# Substitutions in an antibody Fv against a Paraburkholderia cytoplasmic protein

The target was a cytoplasmic protein from Paraburkholderia, or possibly one domain of it: MIKDKALALEVCNRMLKINGSLDEAIVFVQAHCSAEELDIFKQAMGEVMYMVFEQALIPIYKQHPDLVPEGQRVSGITD

The starting Fv, numbered sequentially along each chain, was: VH: QVQLVQSGAEVKKPGASVKVSCKAFGYTFTDFFIHWVRQAPGQGLEWVGWIAPNAGVTNYAQKFQGRVTMTRDTSISTAYMELSRLRSDDTAVYYCARGTFSLWFFDIWGQGTMVTVSS VL: DIQMTQSPSSVSASVGDRVTIACRASESIKFFLNWYQQRPGKAPQLLIYAAKYLESGVPSRFSGSGSGTDFTLTINSLQPEDFATYYCQQDYGSEDTFGGGTKLEIK

Predicted structure:
């Protein structure tokens, strides 16, 4: 997906920051909205985060296995 | 090394409260949620709720609404769960576990805290 | 609430057997299912996340499959150290819920 390893690392860091911001949005919904609204929103944002993992992170990890966070095994990529 | 270390066993009478602590080591405490999960003797796992340590925002299982309070002290990287109006069926091992929505799972668990409620 | 139903509640098997444990959700949870192993007297440990991805250090004889409402954990060539209780857990809804557990006993 991204040939240069240093650029691939930067892209991964930006993708992880996006996921962190989605977590913060879910926290905001919990604090200010109904339980039903939280349930719907968390399900929707969980799906977005899964797509970030499968569509962005996994393809980069396949090209650069050493960018997989330490202690995490991704089947068919690490080792 | 990433780990969660919990406070020691508690013995309580019905009607009392208990407060369990969970101290985080080896990571940025405010970057992850702390979940609480309990297990009655010989029974399965039951989710109690989570706290987001940065904002202090909580989400409790409906079963525990009104009886559980989760707090934290970010200066000592410690989360707390307080359960009030204890009953004998609150007897369980209480675990803290680290997770966020972006991780999908509880990757680090505390050692557990046995809370015994007996008359 | 999303209810998780595990079956069987217990199973006895011999070393070298293939064991399959089932988990069913009361509504679609897509891929948001995790599997944990709990040995007696110990905290649970993550085995599998997102239905099919193995956690670090988990032997390749473990595998997970399924999506939507029906999920399986498979242990190929059962080993003595696999004696434990296994739990599924969903994190799709606003409340996390666990299956009732499956106790695996080695004959």
């Amino acid at each position: 997906m991204i040939k240069d390893k240093a650029l691939a690392l930067e892209v991964c860091n930006r993708m992880l920051k996006i996921n962190g911001s989605l977590d913060e949005a879910i926290v905001f919904v919990q604090a200010h909205c109904s339980a039903e609204e939280l349930d719907i929103f968390k399900q929707a944002m969980g799906e977005v985060m899964y797509m970030v993992f499968e569509q962005a992170l996994i393809p980069i990890y396949k090209q650069h296995p050493d960018l997989v966070p330490e202690g995490q095994r991704v089947s068919g990529i690490t080792d | 090394q990433v780990q969660l270390v919990q406070s020691g066993a508690e013995v309580k009478k019905p009607g009392a409260s208990v407060k369990v602590s969970c101290k985080a080591f080896g990571y940025t405490f405010t970057d992850f949620f702390i979940h609480w999960v309990r297990q009655a003797p010989g029974q399965g796992l039951e989710w109690v709720g989570w706290i987001a340590p940065n904002a202090g925002v909580t989400n409790y299982a409906q079963k525990f609404q009104g009886r559980v309070t989760m707090t934290r002290d970010t200066s000592i990287s410690t989360a707390y769960m307080e359960l009030s109006r204890l009953r004998s069926d609150d007897t369980a091992v209480y675990y803290c576990a680290r997770g966020t929505f972006s991780l999908w799972f509880f990757d680090i668990w505390g050692q557990g805290t046995m809370v015994t409620v007996s008359s | 609430d999303i209810q998780m139903t595990q079956s069987p509640s217990s199973v006895s098997a011999s070393v070298g057997d293939r064991v399959t444990i089932a988990c069913r959700a009361s509504e679609s949870i897509k891929f948001f299912l995790n599997w944990y192993q709990q040995r007696p007297g110990k905290a649970p440990q993550l085995l599998i996340y997102a239905a099919k991805y193995l956690e670090s250090g988990v032997p390749s004889r473990f595998s997970g499959s399924g999506s939507g409402t029906d999920f399986t954990l498979t242990i190929n060539s059962l080993q003595p150290e696999d004696f434990a209780t296994y739990y599924c857990q969903q994190d799709y809804g606003s409340e996390d819920t666990f299956g009732g557990g499956t106790k695996l006993e080695i004959k």

Every structure and every effect on binding was predicted by computation rather than measured.

1. The first trial combined heavy F33I in CDR-H1 with light Y92L and G93Y in CDR-L3. Heavy F33 had touched target V27, light Y92 had contacted target Q43 and E47, and the light G93 backbone had hydrogen-bonded to target K42. The variant ranked far lower than the starting design, which remained the reference. It could not be placed reliably on the target, leaving the cause unresolved.

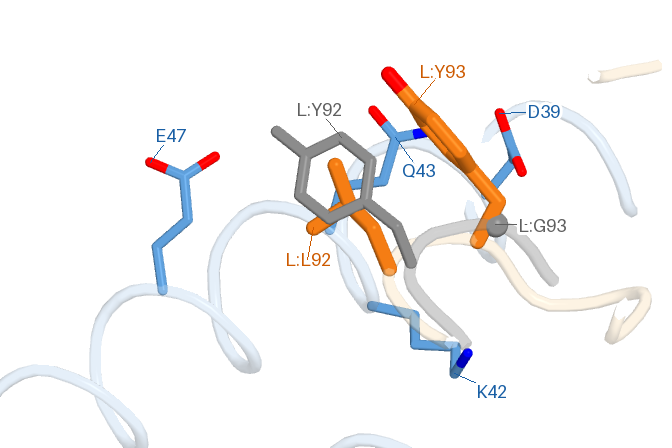
Light Y92L and G93Y are overlaid on the reference pose near target K42, Q43 and E47, with old side chains gray, new ones orange and target residues blue. Dashes in these pictures mark polar contacts in a single prediction; the discussion ignores those that don't recur across predictions.

2. Heavy A55T in CDR-H2 accompanied heavy F101L and W104H in CDR-H3. The alanine had grazed target V27 and the phenylalanine target D23 and M49, while the tryptophan had no persistent partner. Predicted affinity decreased sharply. No dependable complex emerged, and the sparse original contacts did not explain the loss.

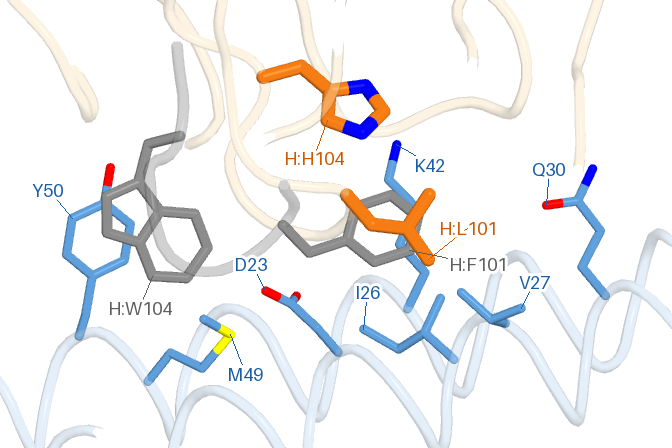
Heavy F101L and W104H are shown with target D23, I26, K42 and M49.

3. Light Y92H alone replaced the tyrosine that lay against target Q43 and hydrogen-bonded to target E47. This design ranked lower. Histidine bonded to target Q43 but lost E47, and a salt bridge between light K52 and target E54 disappeared. Histidine may have unsettled the surrounding interface.

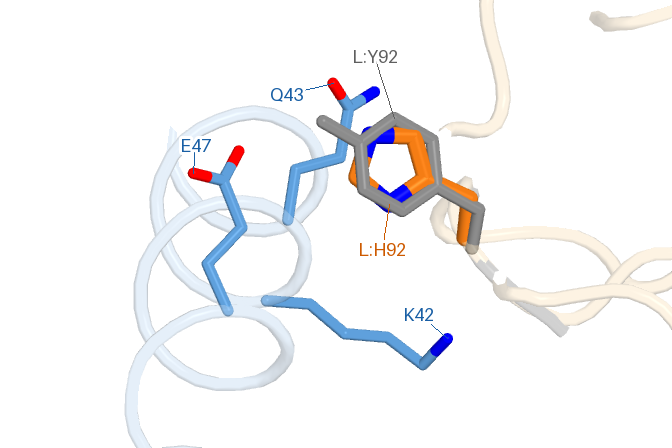
Light Y92H is shown with target K42, Q43 and E47.

4. Heavy A52Y, N54K and A55S in CDR-H2 were combined with light S94A in CDR-L3. Heavy A52 and, faintly, A55 had touched target V27, heavy N54 had no stable contact, and light S94 had engaged target L38 and D39. Predicted affinity increased, making this the reference. Heavy Y52 kept target V27 and hydrogen-bonded to target E24, with which heavy K54 formed a salt bridge. Light A94 lost the side-chain bond to target D39 but kept the backbone bond. Engaging target E24 plausibly helped, although no substitution was isolated.

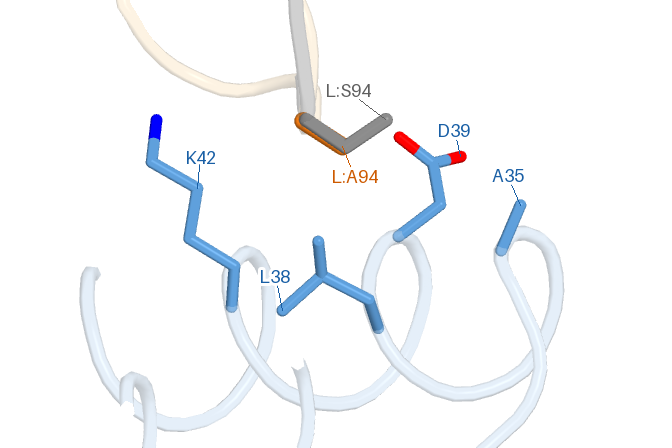
Light S94A is shown with target L38, D39 and K42.

5. The reversion heavy Y52A came with light F32M in CDR-L1 and Y53N in CDR-L2. The original rings had contacted, respectively, target E24 and V27; G46, E47 and Y50; and F53 and E54. By the model, binding became less likely. Alanine lost target E24, methionine lost target Y50, and asparagine merely brushed target Y50. Removing aromatic surface and two hydrogen-bonding hydroxyls probably contributed.

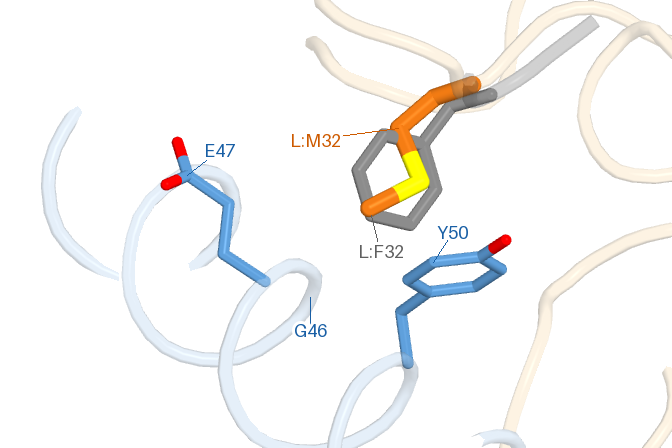
Light F32M is shown with target G46, E47 and Y50.

6. Heavy F33Y added a hydroxyl to a ring resting against target D23 and V27. The variant ranked lower. Tyrosine kept both neighbors, but heavy F101 lost its backbone bond to target D23 and its contacts with target I26 and K42. The hydroxyl gained no bond and may have disturbed CDR-H3.

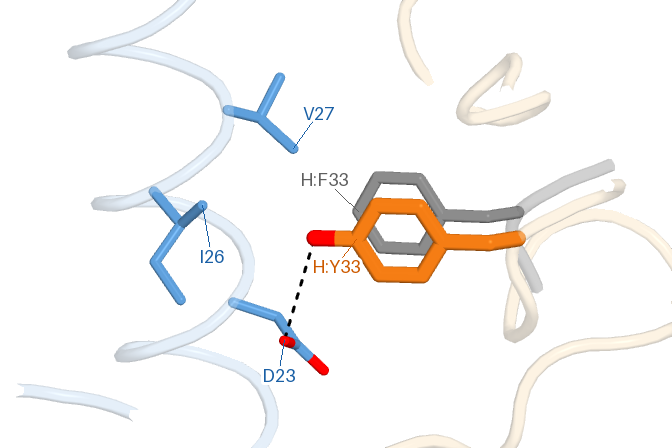
Heavy F33Y is shown with target D23, I26 and V27.

7. This trial joined heavy F106L in CDR-H3 to light F31H in CDR-L1 and D91S in CDR-L3. Heavy F106 had no lasting target contact, light F31 had touched target Y50, and the light D91 backbone had bonded to target K42. The combination ranked higher and became the reference. Those contacts persisted, while heavy W104 gained a hydrogen bond to target D23 and heavy L103 reached target Y50. The benefit may have been indirect, through a resettling of CDR-H3.

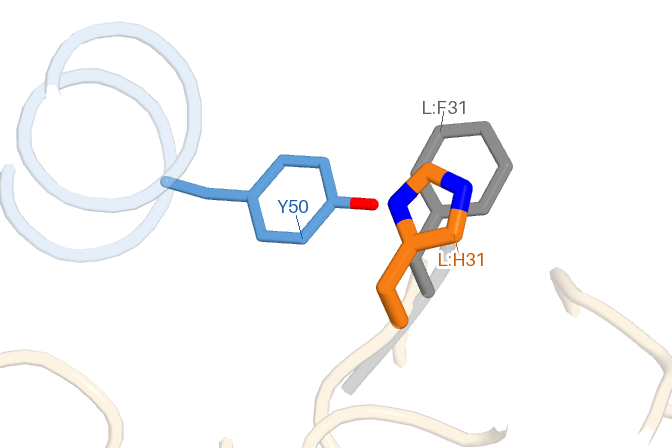
Light F31H is shown with target Y50.

8. Light Y92S removed the ring that contacted target Q43 and bonded to target E47. Predicted affinity was essentially unchanged, and the reference was kept. Serine only skimmed target K42 and Q43. The bond thus appeared dispensable in this background, suggesting that its loss alone had not explained the histidine result in trial 3.

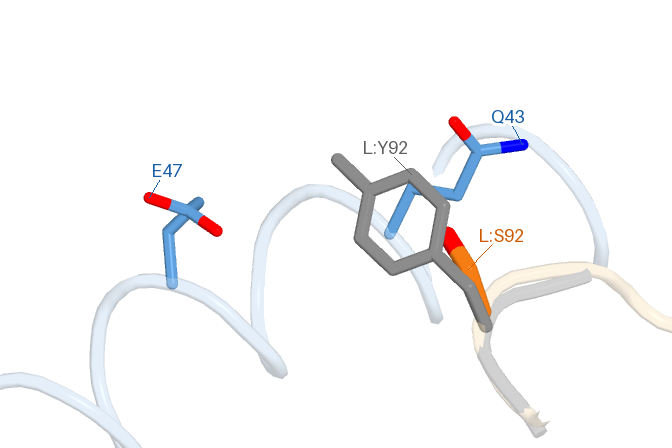
Light Y92S is shown with target Q43 and E47.

9. Light H31F, S91D and A94S restored three starting residues at positions contacting target Y50, K42, and L38 and D39, respectively. Predicted affinity decreased. Light S94 regained its side-chain bond to target D39, but heavy L103 lost target Y50 and F53, and heavy S102 lost a backbone bond to target D23. These light-chain positions again seemed, as a group, to influence CDR-H3.

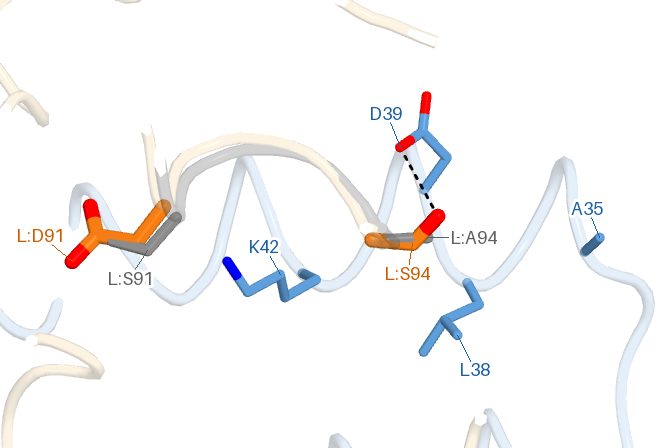
Light A94S and S91D are shown with target L38, D39 and K42.

10. Light G93M added a side chain where the backbone bonded to target K42. The design ranked about the same and was not adopted. Methionine preserved the bond and reached target Q43, so there was apparently room for it but little to gain.

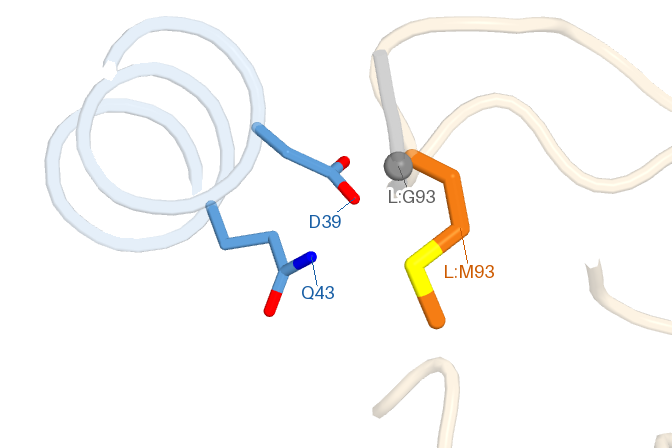
Light G93M is shown with target D39 and Q43.

11. Heavy F33K replaced the ring beside target V27 with a flexible, positively charged side chain. The model judged this variant more likely to bind, and it became the reference. Lysine gave up that contact for a salt bridge with target D23. Charge pairing, which neither phenylalanine nor tyrosine could offer, probably accounted for the gain.

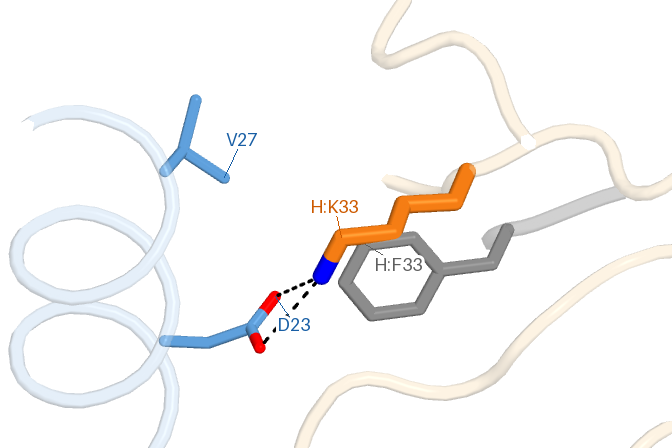
Heavy F33K is shown with target D23 and V27.

12. Heavy N59T in CDR-H2 and L103I in CDR-H3 were tested with light A50F in CDR-L2. The asparagine had touched target Q30, the leucine target M49, Y50 and F53, and the alanine, marginally, target Y50. The set ranked lower. Threonine bonded to target Q30 and phenylalanine met target Y50 and F53, but isoleucine shifted to target K42 and G46, and heavy W104 lost its bond to target D23. Either isoleucine's branching or the added ring may have displaced CDR-H3.

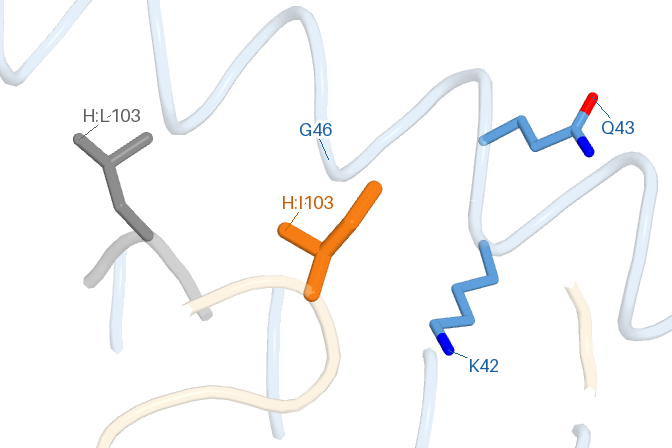
Heavy L103I is shown near target K42, Q43 and G46, with the reference overlaid on the variant's pose.

13. Heavy W50N in CDR-H2 and W104S were combined with light S56T in CDR-L2 and Y92Q. Heavy W50 had touched target Q30, and heavy W104 target D23, I26, K42, G46 and M49. Light S56 had engaged target G71 and Q72, and light Y92 target Q43 and E47. Binding became far less likely by the model, which found no trustworthy placement. Losing two large rings was a plausible but unisolated cause.

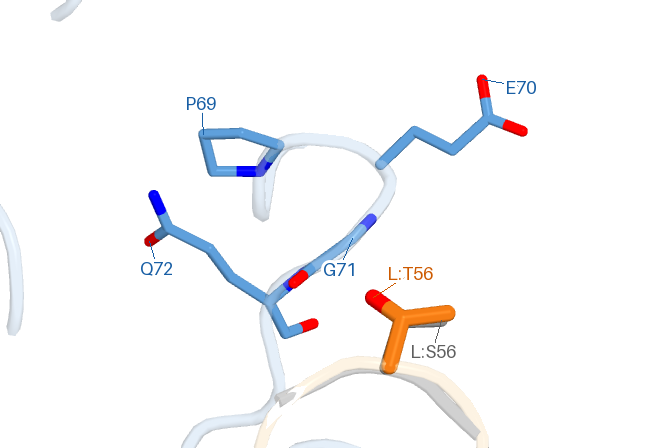
Light S56T is overlaid on the reference pose near target G71 and Q72.

14. Light Y49H altered a framework residue that made only glancing contact with target F53, Q72 and R73. Predicted affinity held about steady, so the reference stood. Histidine settled against target V74, apparently an even exchange of minor contacts.

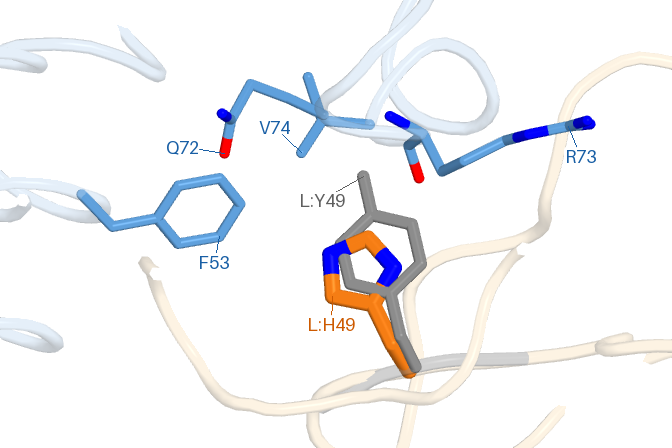
Light Y49H is shown with target F53, Q72, R73 and V74.

15. Heavy F101Y and W104Q accompanied light K30H in CDR-L1 and L54Y in CDR-L2. Heavy F101 had covered target G20 and D23, while heavy W104 had bonded to target D23 amid I26, K42, G46 and M49. Light K30 and L54 had contacted target E47 and R73, respectively. The variant ranked far lower. Heavy Y101 added target N19 and light H30 bonded to target E47, but heavy Q104 kept only its hydrogen bond, and light Y54 lost the backbone bond to target R73. Lost tryptophan packing may have contributed, since every trial replacing heavy W104 ranked far lower, though none changed it alone.

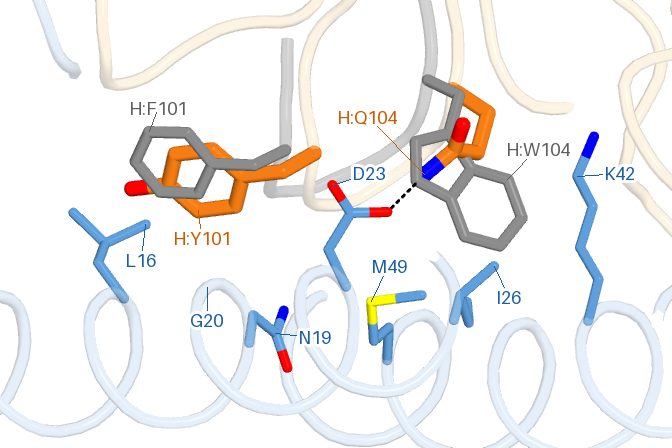
Heavy F101Y and W104Q are shown with target N19, G20, D23, I26, K42 and M49.

The best design came from trial 11 and ranked far higher than the start, with a confidently predicted interface. It carried heavy F33K, A52Y, N54K, A55S and F106L, and light F31H, D91S and S94A: VH: QVQLVQSGAEVKKPGASVKVSCKAFGYTFTDFKIHWVRQAPGQGLEWVGWIYPKSGVTNYAQKFQGRVTMTRDTSISTAYMELSRLRSDDTAVYYCARGTFSLWFLDIWGQGTMVTVSS VL: DIQMTQSPSSVSASVGDRVTIACRASESIKHFLNWYQQRPGKAPQLLIYAAKYLESGVPSRFSGSGSGTDFTLTINSLQPEDFATYYCQQSYGAEDTFGGGTKLEIK

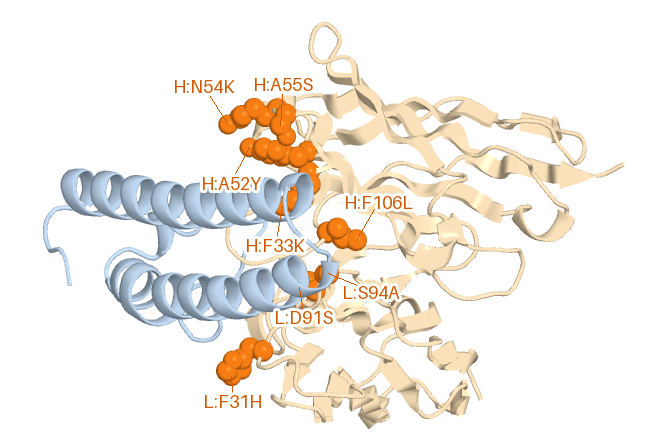
The final complex shows the target in pale blue and the Fv in pale orange, with side chains that differ from the start as orange spheres.

The predictions favored positive charges and hydrogen-bond donors opposite the acidic helical residues D23 and E24 of the target. Heavy K33 had the clearest support, while heavy Y52 and K54 were supported only in combination. They also favored large hydrophobic side chains in CDR-H3, with heavy L103 against target M49, Y50 and F53, and heavy W104 against target I26, K42, G46 and M49. Aromatic heavy W50 and light F32 and Y53 extended this surface.

Light 91, 93 and 94 held target K42 and D39 largely through backbone bonds, and light H31, S91 and A94 were preferred as a set. Light S92, M93 and H49 were each tolerated without predicted benefit. The predictions argued against tyrosine at heavy 33, histidine at light 92, and combinations that stripped several interface rings or pulled CDR-H3 from its hydrophobic contacts, even when new hydrogen bonds formed elsewhere.